Q: What surface does this antibody Fv cover on its target, the [ribosomal protein bS18]-alanine N-acetyltransferase of an Eisenbacteria bacterium?

Target: METSDLVEVAALEARCFADPWSKALFLAELEEREQNYPRVAVQGTRILGYLISWFVADEVHLGNIAVDPEQRSRGIARMLLEDLIHQAELRGSSYIVLEVRVGNESAIRLYRSYGFEDMALRRGYYQDNGEDALIMIRLMGAEA

Starting Fv: VH: QVQLVQSGAEVKKPGSSVKVSCKASGYRFGLRMLHWVRQAPGQGLEWMGWISPKYDDSQYNEKFKGRVTITADKSTSTAYMELSSLRSEDTAVYYCARLSNYGGYWGQGTTVTVSS VL: DIQMTQSPSSLSASVGDRVTITCKASQNIYDYLAWYQQKPGKAPKSLISSASNLQSGVPSRFSGSGSGTDFTLTISSLQPEDFATYFCQQTDIFPGTFGQGTKVEIK

Here is the predicted structure of the unmutated complex.
């Protein structure tokens, strides 16, 4: 993800979420490249999806994956997730952790297909409707 | 090898409490949920609750709410289940288990007998 | 809560028989179903995960099938060591729930 992508990434975020990030928040993710790992999936010059993640010590936190609603079911989310897993392997990370709405069956199934498993339940985590969050973890290398 | 080793059998009187331990090895204890499941004689498996040691977060089956407490000690990789106000119907084998979406590893079980 | 119903509750069979045990979920659980074997006085042992994935060290005479709400454990040629109780568990929605068990007796 580069600064030149941010207009299109912000527009995609607004189509995907009721409470979208601002362009400034995405710009902040580009400043700490050692810890921050923002990625885009592209076809030619078109941004099809993006991923926001953070590397802190031996932990990787998957903050967000978003795919253009018109490009869903084309393996874009899988491609982004595979890229993150590969980067975690290269850096020798111990695990990847994420939060997901308990009602988001398609995301949960995607994560499970990559070896994520249930780790915790955070009641009332999402402020918009009081939905619980499922915490999922993927163990890497020696922790697997 | 994932291993879960539980404390020994106990005989208790009605109205007392029992605390069963489960020592984990072969994995990073803080990174996986640990469940407690019981089995009354000749009966099926009954989920009691779970703990996530990383978050020190526990949840319980409503049937046992108020009587069960599940804790963990990360420094010793040991989980504990305490059941209070024991009744004769609490006579069972109590298991700790590392259950996931992809299968499970079980402790050997701890027999708790509640009798007068 | 997702209810898991096993059939039959018990059965008797001879060595060499094909044994079939079924498990029904009260709602769609996709393929998130595990099978366990439990011998008397022992903890449950994982046989199958994800409806059909045979666990390491489990003999190939064991197989699982199904998706959605209807699942089957099959023992293609029953052996004397297969005398046990078998449990299914849904692993889709937290907390996982168990079937009541099926006792397999060697005739």
């Amino acid at each position: 993800m580069e600064t030149s992508d941010l207009v299109e990434v912000a527009a995609l975020e607004a189509r995907c979420f009721a409470d979208p990030w601002s362009k400034a928040l995405f710009l902040a993710e580009l400043e700490e490249r050692e810890q921050n790992y923002p990625r885009v999936a592209v076809q030619g010059t078109r941004i099809l999806g993006y991923l926001i993640s953070w590397f802190v010590a031996d932990e990787v936190h998957l903050g967000n994956i978003a795919v253009d609603p018109e490009q869903r079911s084309r393996g874009i989310a899988r491609m982004l997730l595979e890229d993150l897993i590969h980067q975690a392997e290269l850096r020798g990370s111990s695990y990847i952790v994420l939060e997901v709405r308990v009602g988001n069956e398609s995301a949960i199934r995607l994560y499970r297909s990559y070896g994520f498993e249930d780790m915790a339940l955070r009641r009332g985590y999402y402020q918009d409707n009081g939905e619980d969050a499922l915490i999922m973890i993927r163990l890497m290398g020696a922790e697997a | 090898q994932v291993q879960l080793v539980q404390s020994g059998a106990e005989v208790k009187k009605p109205g007392s409490s029992v605390k069963v331990s489960c020592k984990a090895s072969g994995y990073r204890f803080g990174l996986r949920m640990l469940h407690w499941v019981r089995q009354a004689p000749g009966q099926g498996l009954e989920w009691m609750g779970w703990i996530s040691p990383k978050y020190d977060d526990s949840q319980y089956n409503e049937k046992f709410k108020g009587r069960v407490t599940i804790t963990a000690d990360k420094s010793t990789s040991t989980a504990y289940m305490e059941l209070s106000s024991l009744r004769s119907e609490d006579t069972a084998v109590y298991y700790c288990a590392r259950l996931s979406n992809y299968g499970g590893y079980w402790g050997q079980g701890t027999t708790v007998t509640v009798s007068s | 809560d997702i209810q898991m119903t096993q059939s039959p509750s018990s059965l008797s069979a001879s060595v060499g028989d094909r044994v079939t045990i079924t498990c029904k979920a009260s709602q769609n659980i996709y393929d998130y179903l595990a099978w366990y074997q439990q011998k008397p006085g022992k903890a449950p042992k994982s046989l199958i995960s994800s409806a059909s994935n045979l666990q390491s060290g489990v003999p190939s005479r064991f197989s699982g099938s199904g998706s959605g709400t209807d699942f089957t454990l099959t023992i293609s040629s029953l052996q004397p060591e297969d005398f046990a109780t078998y449990f299914c568990q849904q692993t889709d929605i937290f907390p996982g729930t168990f079937g009541q068990g099926t006792k397999v007796e060697i005739k």

A: The heavy chain lies across target strand residues E117 to L121 and a hydrophobic patch including Y95 and L139. The light chain meets the target helix bearing E105, R109 and R112. Numbering is sequential along each chain. All structures and outcomes here are a structural model's predictions, plausible but unmeasured.

Q: What does heavy-chain M33L/S52T with light-chain Y32S do?

A: Heavy-chain M33 rests on target D118 and M119, heavy-chain S52 hydrogen-bonds to the M119 backbone, and light-chain Y32 lies against target R112. The mutant ranks far lower than the start, with no reliable pose. Crowding that bond or losing the ring may be responsible.

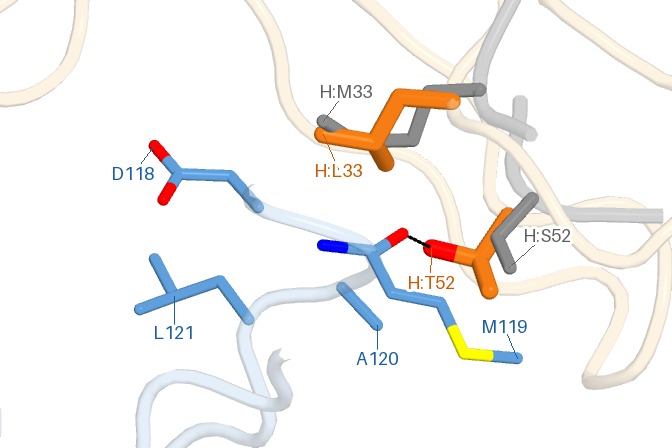
Heavy-chain M33L/S52T near target D118 and M119, with old side chains gray, new ones orange and target residues blue. Each close-up shows one of several predicted models, with close polar atoms joined by dashes; the text counts only contacts that most of the models share.

Q: And heavy-chain R28K/N101R with light-chain F94R?

A: The original arginine pairs with target D58, the asparagine hydrogen-bonds to target D118, and the phenylalanine grazes D118. This also ranks far lower and cannot be placed confidently. Added positive charge near target R112 may be unfavorable.

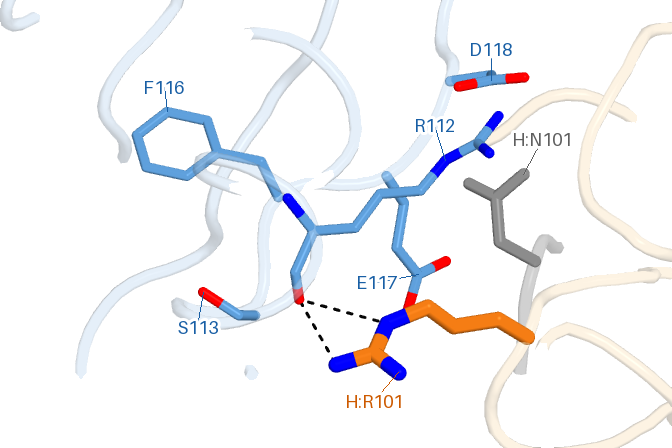
Heavy-chain N101R near target R112, E117 and D118.

Q: What about heavy-chain M33L/K54L with light-chain D92W?

A: The methionine covers target D118 and M119, while the lysine and aspartate form salt bridges with target E59 and R112, respectively. The mutant ranks higher and becomes the incumbent, the design that further substitutions build on. Both leucines touch target M119, and the tryptophan spreads over target E105, I108 and R109, keeping a backbone bond to R112. Broader packing seems to outweigh the lost charge pairs.

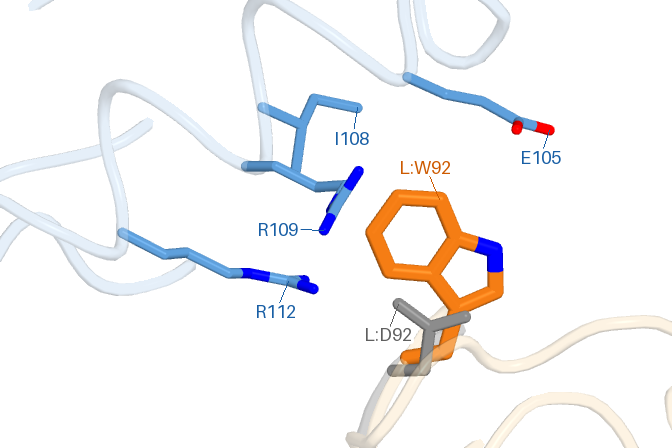
Light-chain D92W near target E105, I108, R109 and R112.

Q: How does heavy-chain R28Y/G30R/R98K fare?

A: Heavy-chain R28 now skims target S94 and E143, G30 skims target M119, and R98 has no lasting target contact. The ranking is about level, so the incumbent stays. The tyrosine reaches target L139 and E143 without evident net benefit, and the other two find no partner.

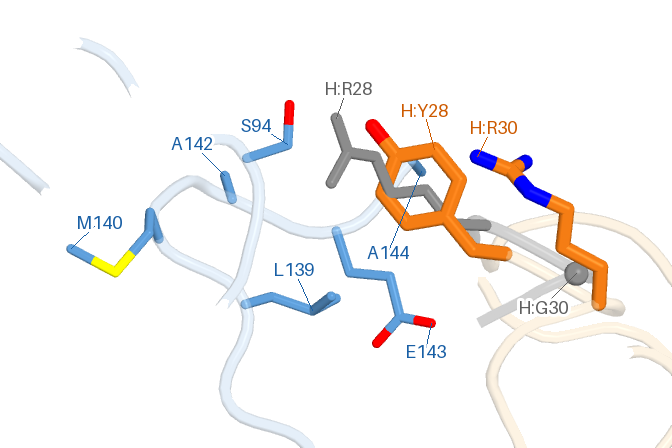
Heavy-chain R28Y/G30R near target L139 and E143.

Q: And heavy-chain G30K/L33R with light-chain Y30L?

A: The glycine grazes target M119, the leucine covers D118 and M119, and the tyrosine hydrogen-bonds to target E105 and touches R109. This one ranks lower. The new arginine pairs with target E117, but the pose shifts, heavy-chain R32 loses its own E117 bridge, and light-chain L30 disengages. The new bridge probably just replaces an old one.

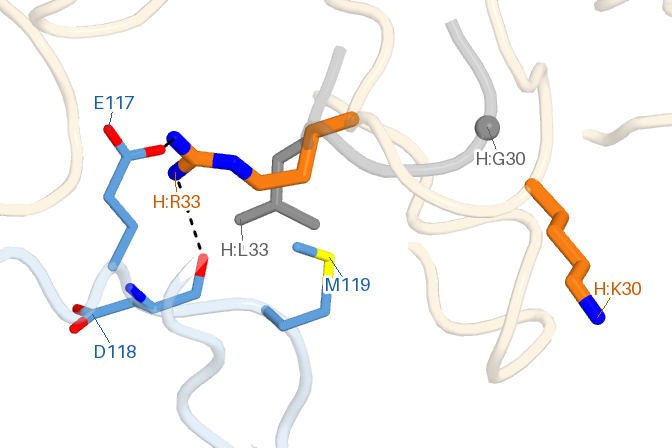
Heavy-chain G30K/L33R near target E117, D118 and M119.

Q: What comes of heavy-chain D57Q/N101H/Y102L with light-chain Y32F?

A: On the heavy chain, D57 brushes target L121, N101 brushes target R112, and Y102 bonds to the R112 backbone. Light-chain Y32 lies on target R109 and R112. Ranking higher, this becomes the incumbent. The glutamine bonds to the target L121 backbone, the histidine takes over the R112 bond, the leucine meets target G115 and E117, and the phenylalanine preserves the helix packing. Heavy-chain S100 also gains a bond to target E117. The added hydrogen bonds plausibly help, though no substitution is isolated.

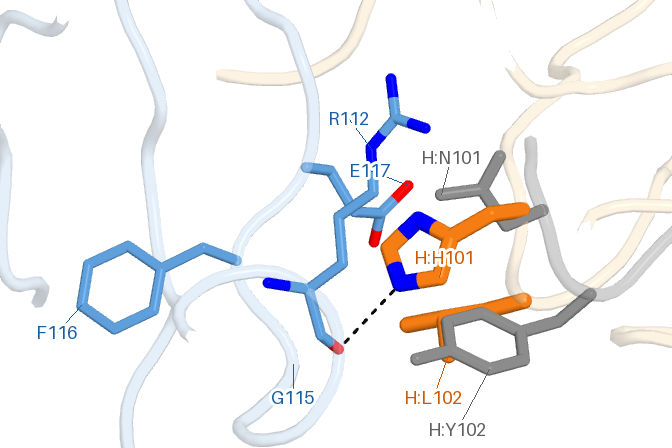
Heavy-chain N101H/Y102L near target R112, G115 and E117.

Q: What about heavy-chain L31E/L33V/S52V?

A: Heavy-chain L31 sits on target Y95 and L139, L33 covers target D118 and M119, and S52 holds the M119 backbone. The mutant ranks far lower, without a dependable pose. Charge on a hydrophobic patch and a missing hydroxyl are both plausible causes.

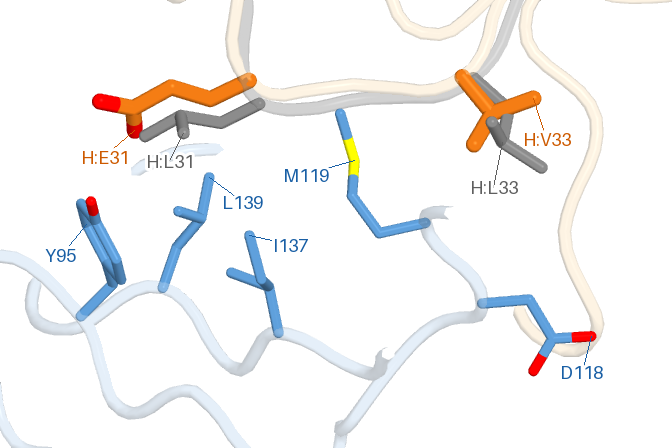
Heavy-chain L31E/L33V, overlaid on the incumbent's pose, near target Y95, M119 and L139.

Q: And heavy-chain L33K/S100G/Y105F with light-chain Y30M?

A: The leucine covers target D118 and M119, the serine bonds to target E117, and light-chain Y30 bonds to target E105. Heavy-chain Y105 has no steady partner. It ranks lower. The lysine keeps the packing, but both hydrogen bonds vanish, as does the bridge from heavy-chain R32 to target E117, which likely explains the drop.

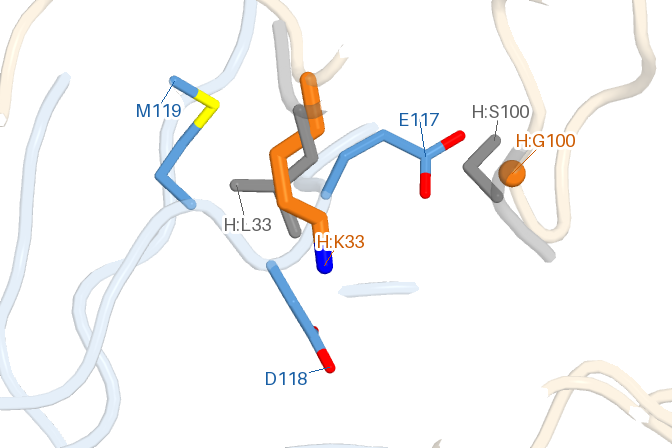
Heavy-chain L33K/S100G near target E117, D118 and M119.

Q: How does heavy-chain R32G/S52D/R98K do?

A: Heavy-chain R32 touches target E117 and L139, S52 bonds to target M119, and R98 stays out of contact. It ranks far lower, and its placement is uncertain. Aspartate may suit the backbone bond poorly, and glycine may loosen the loop.

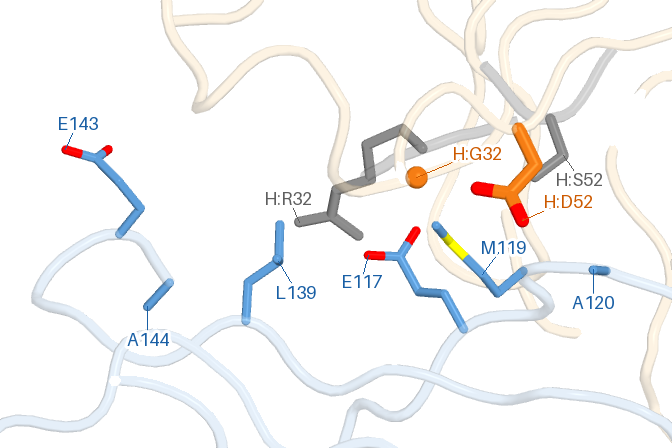
Heavy-chain R32G/S52D near target E117, M119 and L139.

Q: What about heavy-chain R32K/L33M/L102N?

A: In order, the old residues contact target E117 and L139, D118 and M119, and G115 and E117. The ranking hardly moves, and the incumbent remains. Lysine and methionine reproduce the old contacts, while asparagine swaps packing for a bond to target E117, apparently an even trade.

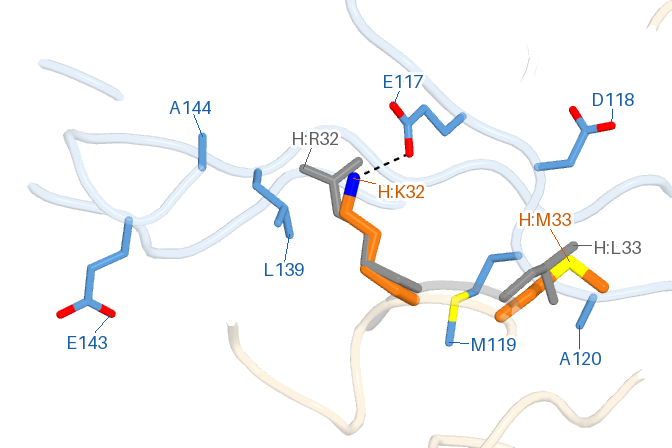
Heavy-chain R32K/L33M near target E117, M119 and L139.

Q: And heavy-chain G30L/Y55S with light-chain F32W?

A: The glycine grazes target M119, the tyrosine covers target M119, A120 and I135, and the phenylalanine lies on target R109 and R112. The result ranks far lower. Tryptophan keeps the helix contacts, but neither heavy-chain replacement engages, and heavy-chain S52 loses its backbone bond. Removing the tyrosine ring is the likeliest cause.

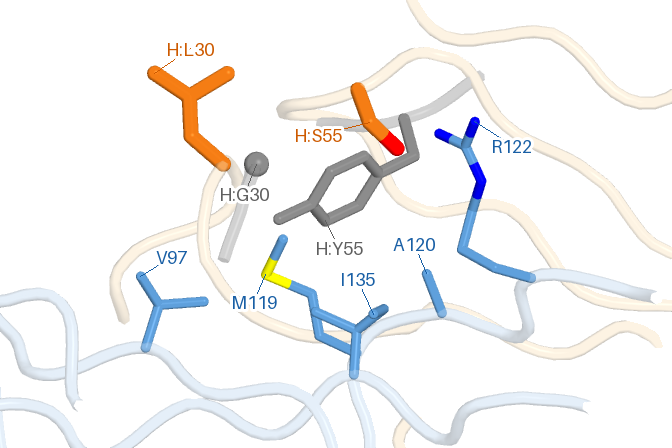
Heavy-chain G30L/Y55S near target M119, A120 and I135.

Q: What happens with heavy-chain L31F/Y55N/S100A?

A: The leucine contacts target Y95 and L139, the tyrosine covers the patch around target M119, and the serine bonds to target E117. This ranks far lower, and no convincing pose emerges. Three contact points change together, so the cause is unresolved.

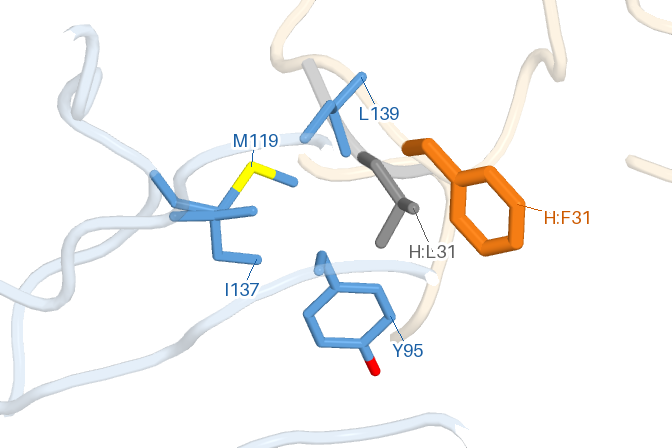
Heavy-chain L31F, overlaid on the incumbent's pose, near target Y95 and L139.

Q: And heavy-chain G30F/R32Y/Y55S?

A: The glycine skims target M119, the arginine bridges to target E117, and the tyrosine covers target M119, A120 and I135. Again the mutant ranks far lower, with no trustworthy pose. That fits a need for heavy-chain Y55, though the new rings could also interfere.

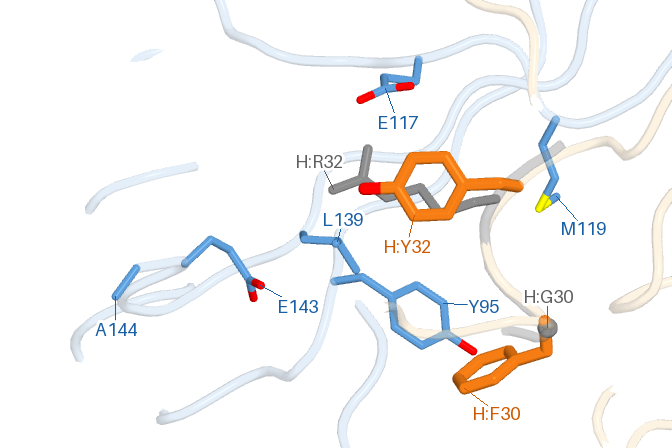
Heavy-chain G30F/R32Y near target E117, M119 and L139.

Q: How about heavy-chain R28M/R32S/L33P/R98L?

A: Heavy-chain R28 touches target E143, R32 meets target E117 and L139, L33 covers target D118 and M119, and R98 has no stable partner. The mutant ranks lower. Proline retains the packing, but the other replacements make no steady contact, and heavy-chain S52 releases target M119. Those losses probably add up.

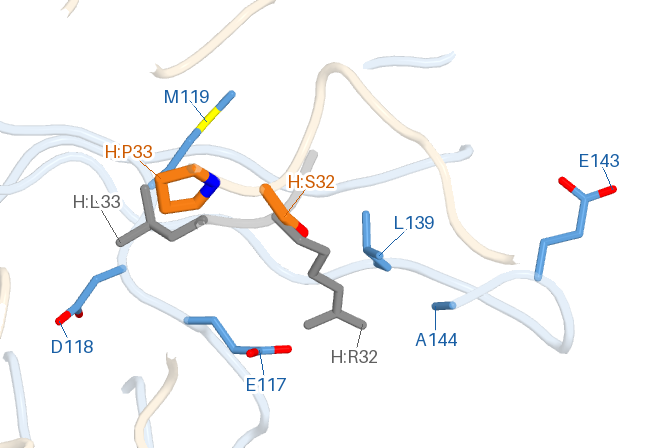
Heavy-chain R32S/L33P near target E117, M119 and L139.

Q: What does heavy-chain R28T/R32H/P53I do?

A: The first arginine touches target E143, the second meets target E117 and L139, and the proline grazes target M119. It ranks higher and takes over as incumbent. Threonine hydrogen-bonds to target E143, histidine keeps L139 without the salt bridge, and isoleucine makes no lasting contact. Heavy-chain L31 now reaches target E143 too, so the loop may fit better, but the contacts explain the gain only partly.

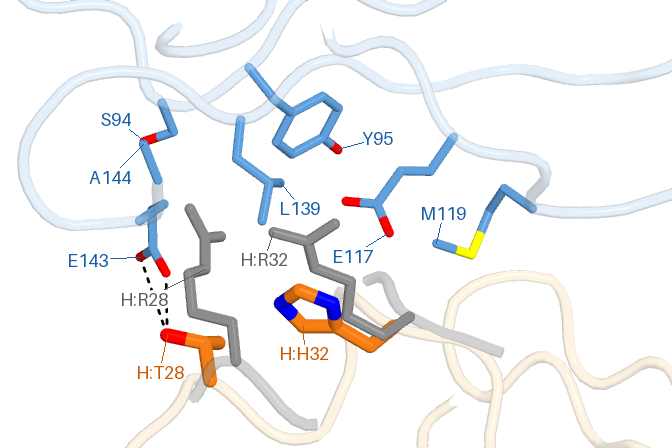
Heavy-chain R28T/R32H near target E117, L139 and E143.

Q: And heavy-chain Q57W/S100K with light-chain F94Y?

A: The glutamine bonds to the target L121 backbone, the serine bonds to target E117, and the phenylalanine rests on target D118. This ranks far lower. Tryptophan and lysine still touch the target but lose both bonds, and tyrosine only grazes D118. Bulk seems a poor replacement for those bonds.

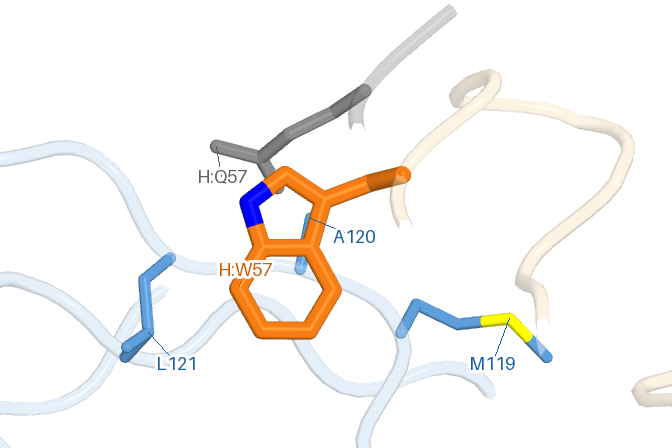
Heavy-chain Q57W near target A120 and L121.

Q: What about heavy-chain L31Q/S100D with light-chain F32Y?

A: The leucine touches target Y95, L139 and E143, the serine bonds to target E117, and the phenylalanine lies on target R109 and R112. The mutant ranks far lower. Tyrosine preserves the helix packing, but glutamine keeps only target L139, and aspartate sits close to E117. Charge repulsion and reduced packing probably both contribute.

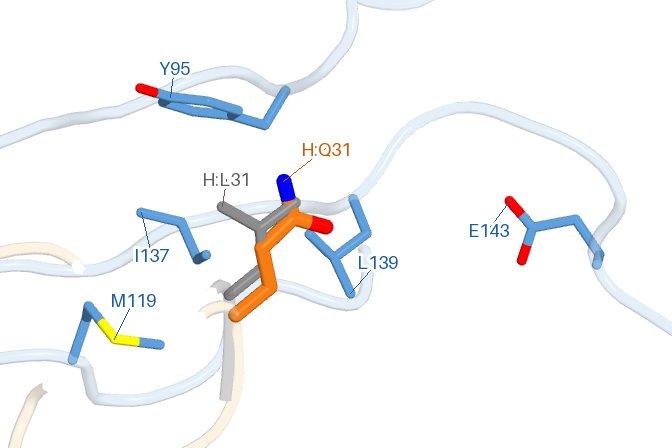
Heavy-chain L31Q near target Y95, L139 and E143.

Q: Which design ranks highest overall?

A: The incumbent, carrying heavy-chain R28T/R32H/M33L/P53I/K54L/D57Q/N101H/Y102L and light-chain Y32F/D92W. It ranks far higher than the start, with a confidently predicted interface.

Final Fv: VH: QVQLVQSGAEVKKPGSSVKVSCKASGYTFGLHLLHWVRQAPGQGLEWMGWISILYDQSQYNEKFKGRVTITADKSTSTAYMELSSLRSEDTAVYYCARLSHLGGYWGQGTTVTVSS VL: DIQMTQSPSSLSASVGDRVTITCKASQNIYDFLAWYQQKPGKAPKSLISSASNLQSGVPSRFSGSGSGTDFTLTISSLQPEDFATYFCQQTWIFPGTFGQGTKVEIK

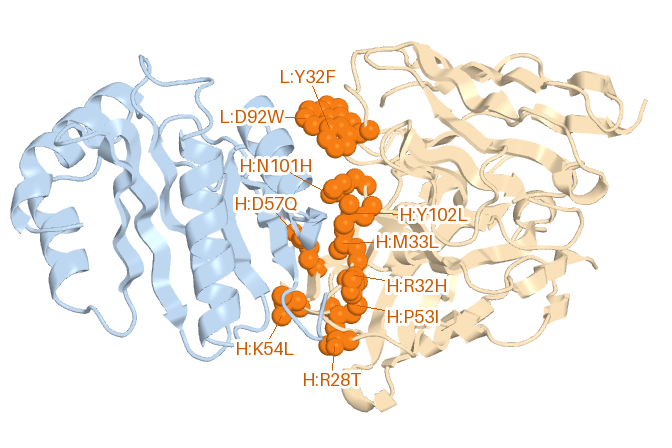
The final complex, with the target pale blue, the binder pale orange and side chains that differ from the start as orange spheres.

Q: So what does this target want from a binder?

A: The predictions favor hydrophobic cover around well-placed hydrogen bonds, though grouped substitutions make each position's role an inference. Heavy-chain L31 suits target Y95 and L139, while heavy-chain L33, L54 and Y55 surround target M119. Small hydroxyl side chains at heavy-chain 52 and 100 bond to the target M119 backbone and E117, and polar heavy-chain Q57 and H101 reach more target backbone. The helix favors aromatics at light-chain 30, 32 and 92, with the first bonding to target E105.

Several starting salt bridges appear dispensable. The predictions disfavor replacing heavy-chain S52, shrinking heavy-chain Y55, making heavy-chain 31 polar, or placing charge at heavy-chain 33 or 100.